# An antibody Fv against the RsbRA STAS domain

The target is the STAS domain of the RsbT co-antagonist protein RsbRA from Bacillus subtilis.

Target sequence: SAPLIPVFENITVMPLVGTIDTERAKRIMENLLNGVVKHRSQVVLIDITGVPVVDTMVAHHIIQASEAVRLVGAKCLLAGIRPEIAQTIVNLGIDLSQVITKNTLQKGIQTALEMT

Starting Fv, with the heavy chain (HC) and light chain (LC) each numbered sequentially: VH: QVQLVQSGAEVKKPGASVKVSCKASGYTLIFEFVHWVRQAPGQGLEWMGRIFLRRGYTKYAPRLQDRVTMTRDTSTSTVYMELSSLRSEDTAVYYCARVDDDGNQYWGQGTTVTVSS VL: DVVMTQSPLSLPVTLGQPASISCKSSQSLLIPFNLQLLNWFQQRPGQSPRRLIYEGSKLASGVPDRFSGSGSGTDFTLKISRVEAEDVGVYYCMQILYTPDTFGQGTRLEIK

Backbone model:
Amino acid sequence: SAPLIPVFENITVMPLVGTIDTERAKRIMENLLNGVVKHRSQVVLIDITGVPVVDTMVAHHIIQASEAVRLVGAKCLLAGIRPEIAQTIVNLGIDLSQVITKNTLQKGIQTALEMT
Amino acid sequence: QVQLVQSGAEVKKPGASVKVSCKASGYTLIFEFVHWVRQAPGQGLEWMGRIFLRRGYTKYAPRLQDRVTMTRDTSTSTVYMELSSLRSEDTAVYYCARVDDDGNQYWGQGTTVTVSS
Amino acid sequence: DVVMTQSPLSLPVTLGQPASISCKSSQSLLIPFNLQLLNWFQQRPGQSPRRLIYEGSKLASGVPDRFSGSGSGTDFTLKISRVEAEDVGVYYCMQILYTPDTFGQGTRLEIK
Repeated sequence: SAPLIPVFENITVMPLVGTIDTERAKRIMENLLNGVVKHRSQVVLIDITGVPVVDTMVAHHIIQASEAVRLVGAKCLLAGIRPEIAQTIVNLGIDLSQVITKNTLQKGIQTALEMT
Repeated sequence: QVQLVQSGAEVKKPGASVKVSCKASGYTLIFEFVHWVRQAPGQGLEWMGRIFLRRGYTKYAPRLQDRVTMTRDTSTSTVYMELSSLRSEDTAVYYCARVDDDGNQYWGQGTTVTVSS
Repeated sequence: DVVMTQSPLSLPVTLGQPASISCKSSQSLLIPFNLQLLNWFQQRPGQSPRRLIYEGSKLASGVPDRFSGSGSGTDFTLKISRVEAEDVGVYYCMQILYTPDTFGQGTRLEIK
């Protein structure tokens, strides 16, 4: 499962590595919500640098995770969107307009720091 | 070229408020954050706060948080900084600094605010 | 508040020679993922500040590569490999990890 890594105070990162199927997405959601409560996260970054493929199913789960984080009182960013993944998102017509996105984890962390 | 144009110089009496504007023009880039920084005469730089333009989230320097308000008008690409209950030590040049999505920073020309009795 | 201490505060330099400015933070600015939350700024006489270096060592867009930043955790250095006349001004380090963001006192660079 993907751990939440504390970065600074109430900011945590969940690095995702590898293929995301339905069962793994369920565990990711459980770990995410539990980690937000445990770490008292104000901002959570979901890092997809290590995710090789983003299809409509993966995008759907990312959107759901963002909404769930918001419901438990934290802000959510999606980081590590490589150029080929960005192209795929555009080609598939996936709407991430409600999710704050950054192309690198470092930029995401800096944005999170300025959001708190 | 990006131009950040701030409102003109102001002279205020102690106890008054000042509202400084910062407008982006000649460029359509969407800025994510605006910081406000001030510089008293002969002094260094002091960070006052920031606003996240997309969602309107603000964070203020604790020393100023009861007197400062930062707002935005997305339709005119303008941000505002209002400082209330002015004191002589608030005399300074006030700068807006905008940060774009790639992290580049752009600075306004500065607005001189003089507080004198 | 995190205190940023610059040294020297006044730096006369011969044109074409290197210059070095030290900045020390009262708290470490290093966080996970090897991120150092330290910026360097230049303020030329009569002008607004301009960012030179971000993340401790990364050169901002449009800044000449004779500028470089280095450092670890609490100790940071800005270097100019060969000072030019246009480099006259005041240089500030700034930490952006802890609220409020804080600047050093400034280092005034002059051509002697």

Every structure and binding outcome here is a computed prediction, untested by experiment.

## The light-chain loops and HC CDR3

Imagine a candidate that differs from the starting design, our first parent, only by HC Asp102Glu + LC Leu35Ser. How would its affinity compare? It is predicted to be far lower. In the parent, HC Asp102 forms a salt bridge with target Lys107, and LC Leu35 rests against Gln106 and Ile109 on a target helix. Glutamate keeps the charge but lengthens the reach, while serine gives up hydrophobic surface. The candidate cannot be placed reliably on the target, and we cannot say which replacement is responsible.

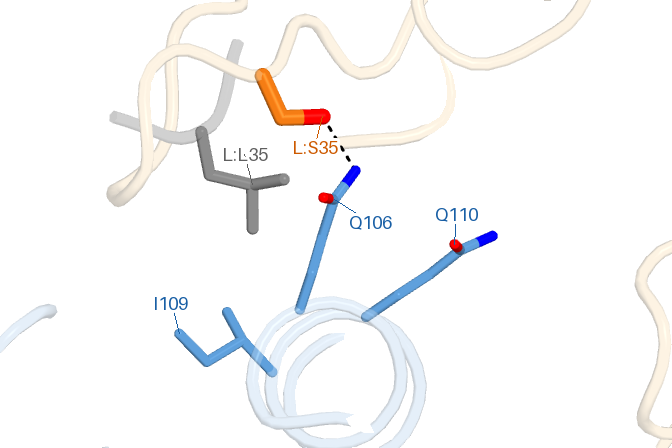
LC Leu35Ser beside target Gln106, Ile109 and Gln110, with the old side chain gray, the new one orange and the target's residues blue. Here and below, any dashes link polar atoms that lie close in one sampled model; only those that persist from model to model count as bonds in the text.

Does LC Phe33Leu + LC Leu97Trp make a better binder? No, the prediction is a far worse one. The parent's LC Phe33 sits among target Ile5, Val7, Val13, Leu105 and Ile109, a hydrophobic patch where strands meet helix, and LC Leu97 touches target Phe8 and Leu113. Leucine may underfill the first site, or tryptophan may crowd the second, but the modelled complex is too uncertain to tell.

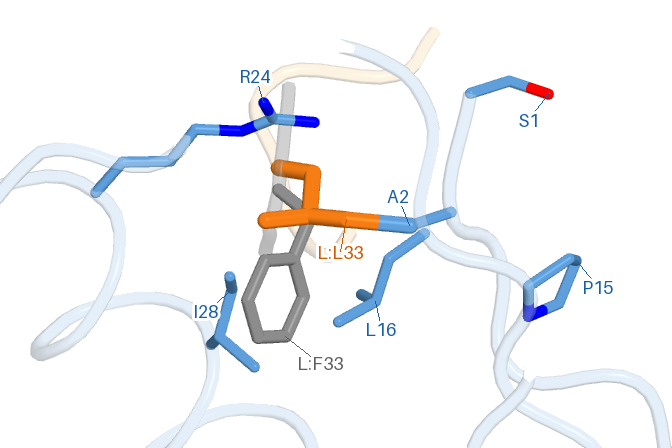
LC Phe33Leu, with the parent overlaid on the candidate's pose, near target Ser1, Ala2, Pro15, Leu16, Arg24 and Ile28.

## HC CDR2 and the CDR1 loops

Suppose HC Arg54Lys + LC Gly56Ala were present. Would this become a poorer binder? No, it is expected to be about as good as before. HC Arg54 hydrogen-bonds to the backbone of target Ser97 and Val99 and leans on Ile100 in the same loop. Lysine keeps only the Ser97 bond. LC position 56 makes no lasting contact as either residue, although nearby LC Glu55 lets go of target Gln110 as LC Ile96 comes against it. The parent stays.

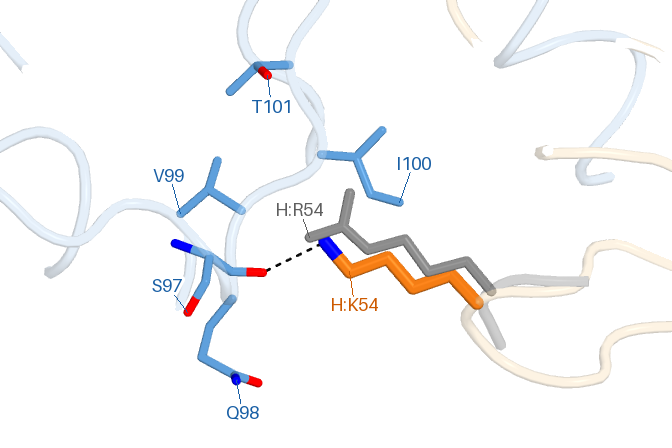
HC Arg54Lys beside the target loop from Ser97 to Thr101.

Can you tell whether HC Arg54Lys alone improves or worsens binding? Neither; it looks neutral in the prediction. This time lysine has no stable hold on the target, and some other contacts lapse, including the hydrogen bond from HC His35 to target Glu114. Together, the lysine candidates suggest that arginine's grip on this loop is dispensable in this parent.

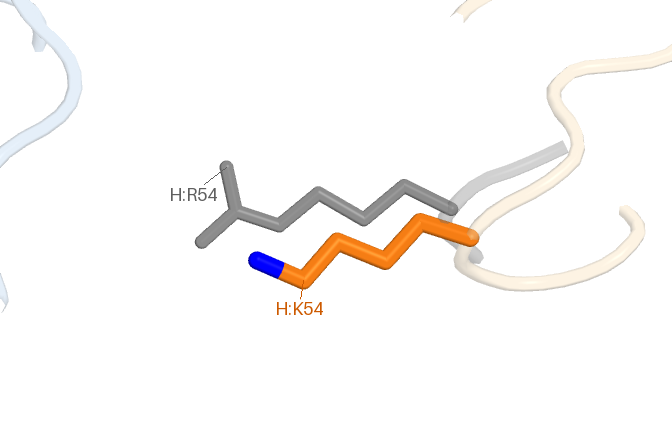
HC Arg54Lys, with the parent overlaid on the candidate's pose and no target residue near enough to draw.

Picture the parent with only HC Phe31Asn changed. How would its affinity compare? It is predicted to be higher. The phenylalanine, in CDR1, has no consistent partner, whereas asparagine lies against target Ile100 and uses its own backbone to hydrogen-bond with target Lys102. A smaller, polar residue plausibly lets the two loops approach. HC Asp101 also reaches target Asn103, though the salt bridge from HC Glu32 to target Lys102 is among the losses. This candidate becomes the parent.

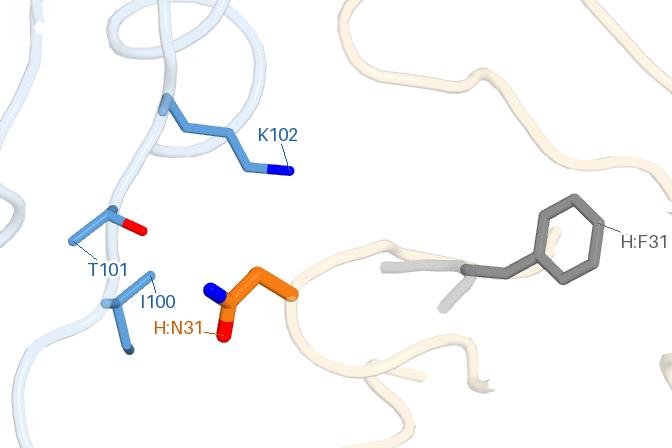
HC Phe31Asn near target Ile100, Thr101 and Lys102, with the earlier binder overlaid on the new pose.

Does LC Pro32Arg make this a better binder? No, its computed binding is much the same. The CDR1 proline touches target Val7. Arginine keeps that contact, extends to target Ile5 and hydrogen-bonds to the backbone of target Pro6, while LC Ile31 slips off Val7. The cost of ordering a long, flexible side chain may offset the added contacts. We keep the parent.

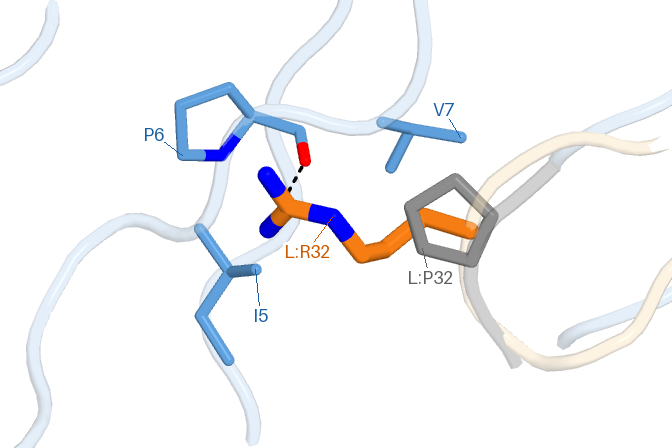
LC Pro32Arg along target Ile5, Pro6 and Val7.

Suppose we made HC Gly103Asn + LC Pro32Arg together. Would the binder be poorer? No, it is predicted to be better. LC Arg32 again meets target Val7 and the Pro6 backbone. In HC CDR3, where glycine had no persistent contact, asparagine just grazes target Lys107 and Gln110. Since the arginine alone looks neutral, the asparagine appears to make the difference, by itself or in combination, though its faint contacts do not explain why. Both replacements pass into the new parent.

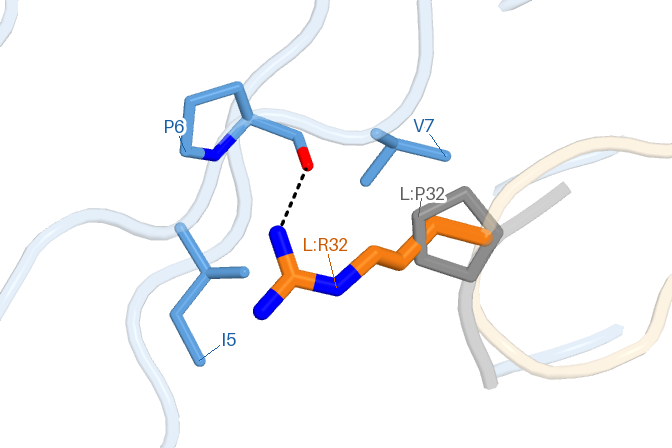
LC Pro32Arg in the paired candidate, beside target Ile5, Pro6 and Val7.

Would you say HC Arg55Asp improves or worsens binding? It slightly improves the predicted binding. This CDR2 arginine bonds to the backbone of target Gln98 and touches target Ile100, but it also lies close to another positive charge, target Arg70. Aspartate makes no regular contact, and neighbouring HC Arg54 takes up Gln98 and Ile100. Relief of charge repulsion is a reasonable explanation for the small gain. We carry this replacement forward.

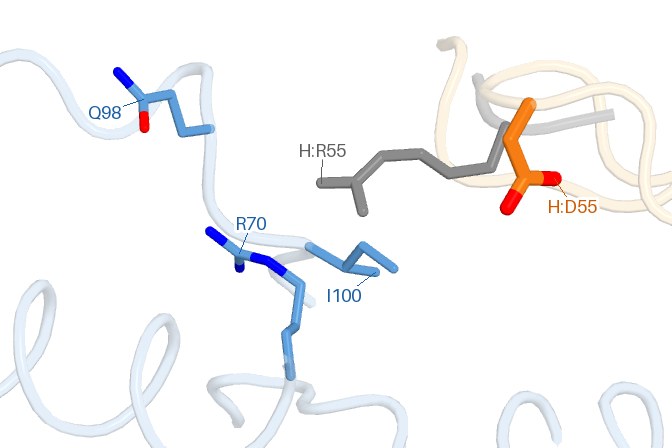
HC Arg55Asp with target Arg70, Gln98 and Ile100.

Imagine changing only HC Asn31Asp in this new parent. Where would its affinity stand? It is predicted to be roughly unchanged. Aspartate preserves asparagine's contacts with target Ile100 and Lys102 and adds a hydrogen bond to the backbone of target Thr101. The two residues are nearly the same shape, so compactness may matter more here than charge. HC Asn31 stays.

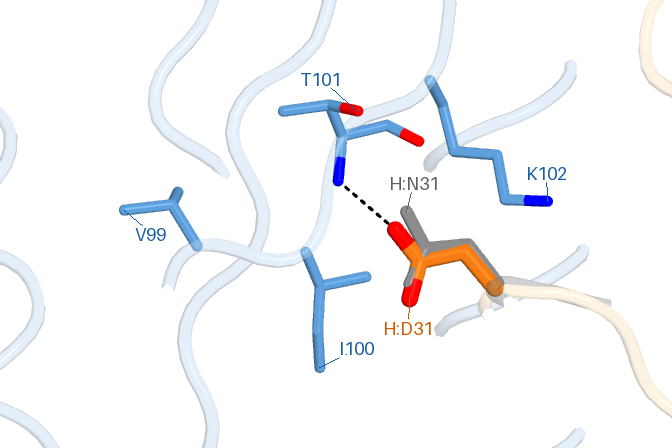
HC Asn31Asp beside target Val99, Ile100, Thr101 and Lys102.

## Around the target's C-terminal helix

Does LC Leu37Trp give a better binder? No, it is modelled as no different, and the parent stands. Leucine touches target Leu113, and the larger ring spreads over Ile109 and Gln110 of that helix as well. Meanwhile, LC Phe33 loses target Ile5 and Val13. Packing gained in one part of LC CDR1 seems to be paid for in another.

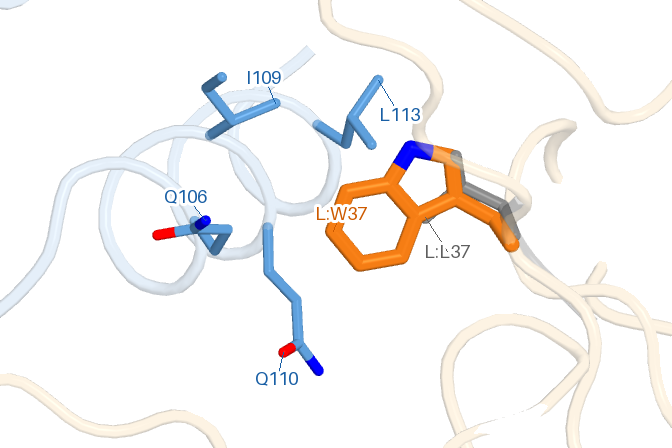
LC Leu37Trp facing target Gln106, Ile109, Gln110 and Leu113.

Suppose the parent carried HC His35Trp + HC Tyr57Thr. Would it bind more poorly? Yes, that is the prediction. HC His35 hydrogen-bonds to target Glu114, which tryptophan only brushes. HC Tyr57 lies against target Met115 and bonds to its backbone, whereas the shorter threonine merely skims target Lys75. Both replacements remove a hold on the end of the helix, so either or both could account for the decline.

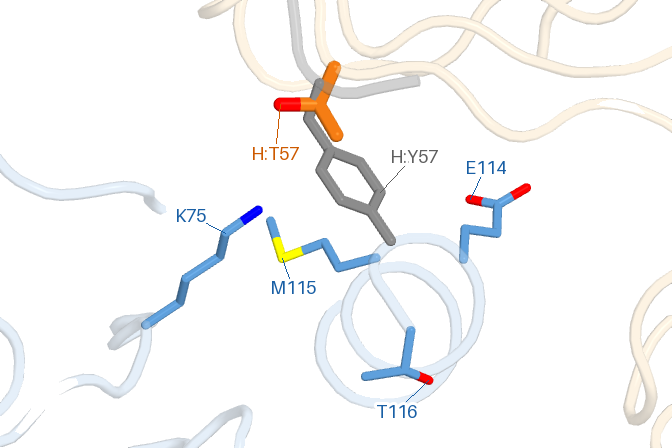
HC Tyr57Thr near target Lys75, Glu114, Met115 and Thr116.

Can you tell whether HC Phe52Asn helps or hurts? It worsens the predicted binding. This CDR2 ring spans target Ile100 in the loop and target Met115 in the helix, and asparagine holds neither. HC Arg54 also loses its contacts with target Gln98 and Ile100. New hydrogen bonds from HC Arg50 to the target backbone apparently cannot make up for the missing hydrophobic packing. Notice that the same replacement is favored at HC position 31, where the ring had no steady partner.

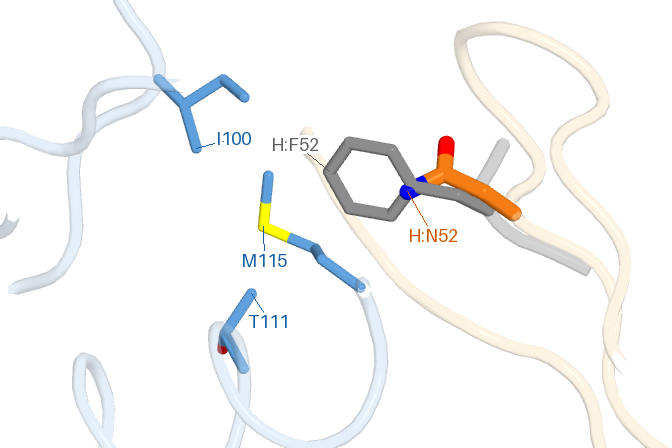
HC Phe52Asn among target Ile100, Thr111 and Met115.

Consider a candidate differing only by HC Asp101Thr. How would its affinity compare? It is expected to be comparable, so we keep the parent. This CDR3 aspartate forms a salt bridge with target Lys102 and bonds to the backbone of target Asn103. Threonine turns to target Lys107 instead, while HC Glu32 and HC Asp100 pair with Lys102. Other acidic residues seem able to cover for the lost charge.

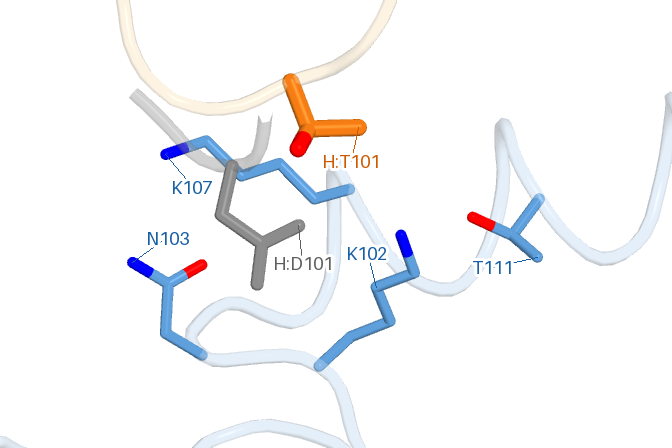
HC Asp101Thr with target Lys102, Asn103, Lys107 and Thr111.

Does HC Val99Tyr make the binder better? No, the computed result is about the same. Valine, in CDR3, scarcely reaches target Lys107. Tyrosine extends toward target Gln110 and Glu114 too, but every touch remains light, and LC Glu55 loses its hydrogen bond to Gln110. There appears to be room for the ring without a snug site to reward it. The parent is unchanged.

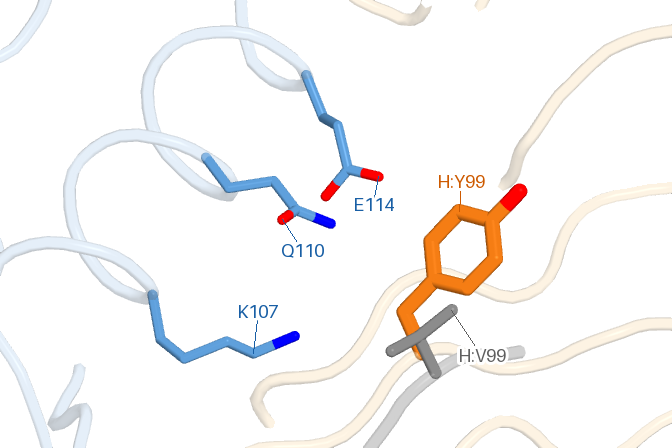
HC Val99Tyr near target Lys107, Gln110 and Glu114.

Suppose LC Leu37Ile were present. Would binding suffer? No, it is predicted to be about as good as before. Isoleucine meets target Leu113 just as leucine does. Leucine, isoleucine and tryptophan all fare alike, which suggests that this position accepts hydrophobic side chains of quite different shapes. We retain leucine.

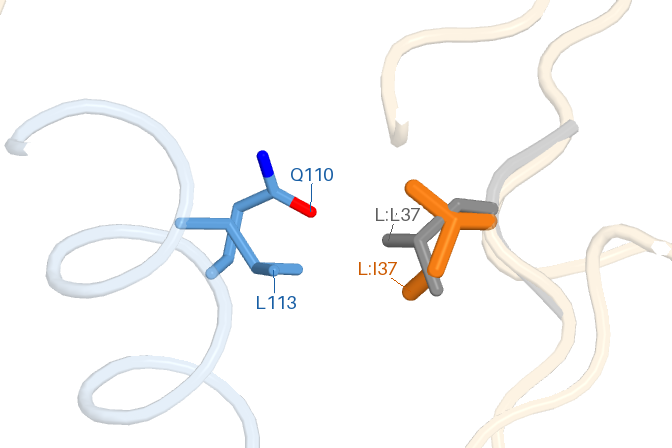
LC Leu37Ile beside target Gln110 and Leu113.

Would you expect HC Phe33Lys to improve or worsen binding? It worsens predicted binding by a large margin. The CDR1 ring lies across target Thr111, Glu114 and Met115. Lysine keeps only Glu114, with which it forms a salt bridge. However, HC His35 loses its bond to that glutamate, and HC Asn31 comes away from target Ile100 and Lys102. A charge pair is probably poor compensation for a broad ring that covers the helix and may steady its neighbours. The parent stands.

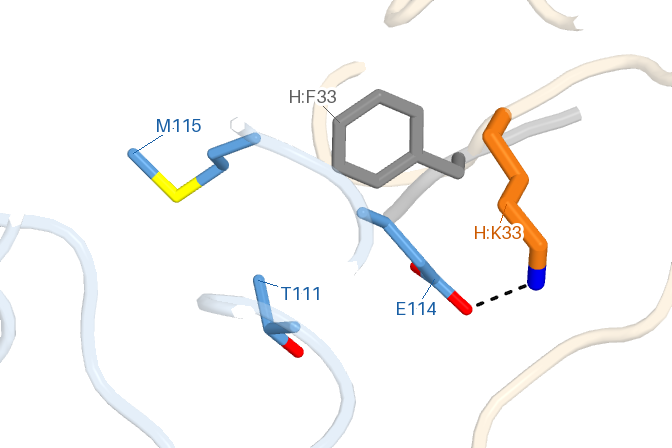
HC Phe33Lys against target Thr111, Glu114 and Met115.

## The whole interface

The best design carries HC Phe31Asn + HC Arg55Asp + HC Gly103Asn + LC Pro32Arg. It is predicted to bind far better than the start, and its interface is modelled with confidence.

Its sequence: VH: QVQLVQSGAEVKKPGASVKVSCKASGYTLINEFVHWVRQAPGQGLEWMGRIFLRDGYTKYAPRLQDRVTMTRDTSTSTVYMELSSLRSEDTAVYYCARVDDDNNQYWGQGTTVTVSS VL: DVVMTQSPLSLPVTLGQPASISCKSSQSLLIRFNLQLLNWFQQRPGQSPRRLIYEGSKLASGVPDRFSGSGSGTDFTLKISRVEAEDVGVYYCMQILYTPDTFGQGTRLEIK

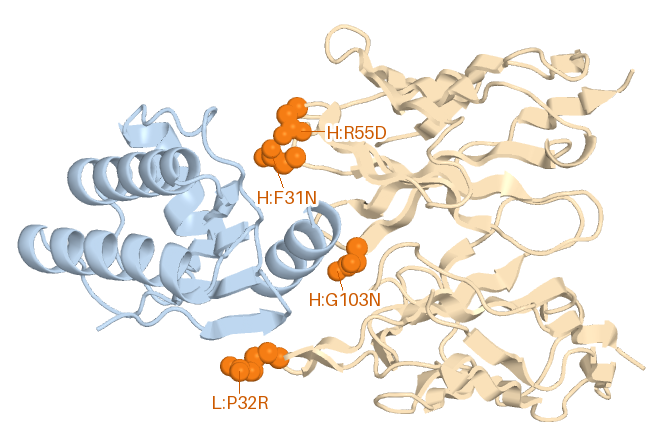
The final complex, with the target pale blue, the binder pale orange and the side chains that differ from the start as orange spheres.

So what does this target want from a binder? The predictions most clearly favor aromatic rings at HC positions 33 and 52, covering the target helix around Met115 and reaching across to Ile100. They also support keeping HC His35 and HC Tyr57 as hydrogen-bond partners for the helix end, and LC Phe33, Leu35 and Leu97 on the hydrophobic surface between strands and helix. That evidence comes only from paired replacements, as does the case for keeping HC Asp102.

Around this core, the predictions favor a compact polar residue at HC position 31, HC Asn103 together with LC Arg32 and, slightly, aspartate over arginine at HC position 55 near target Arg70. HC positions 54, 99 and 101 and LC position 37 tolerate the alternatives tried. The predictions argue against trading a well-packed ring for a polar or charged side chain, even one that offers a new salt bridge.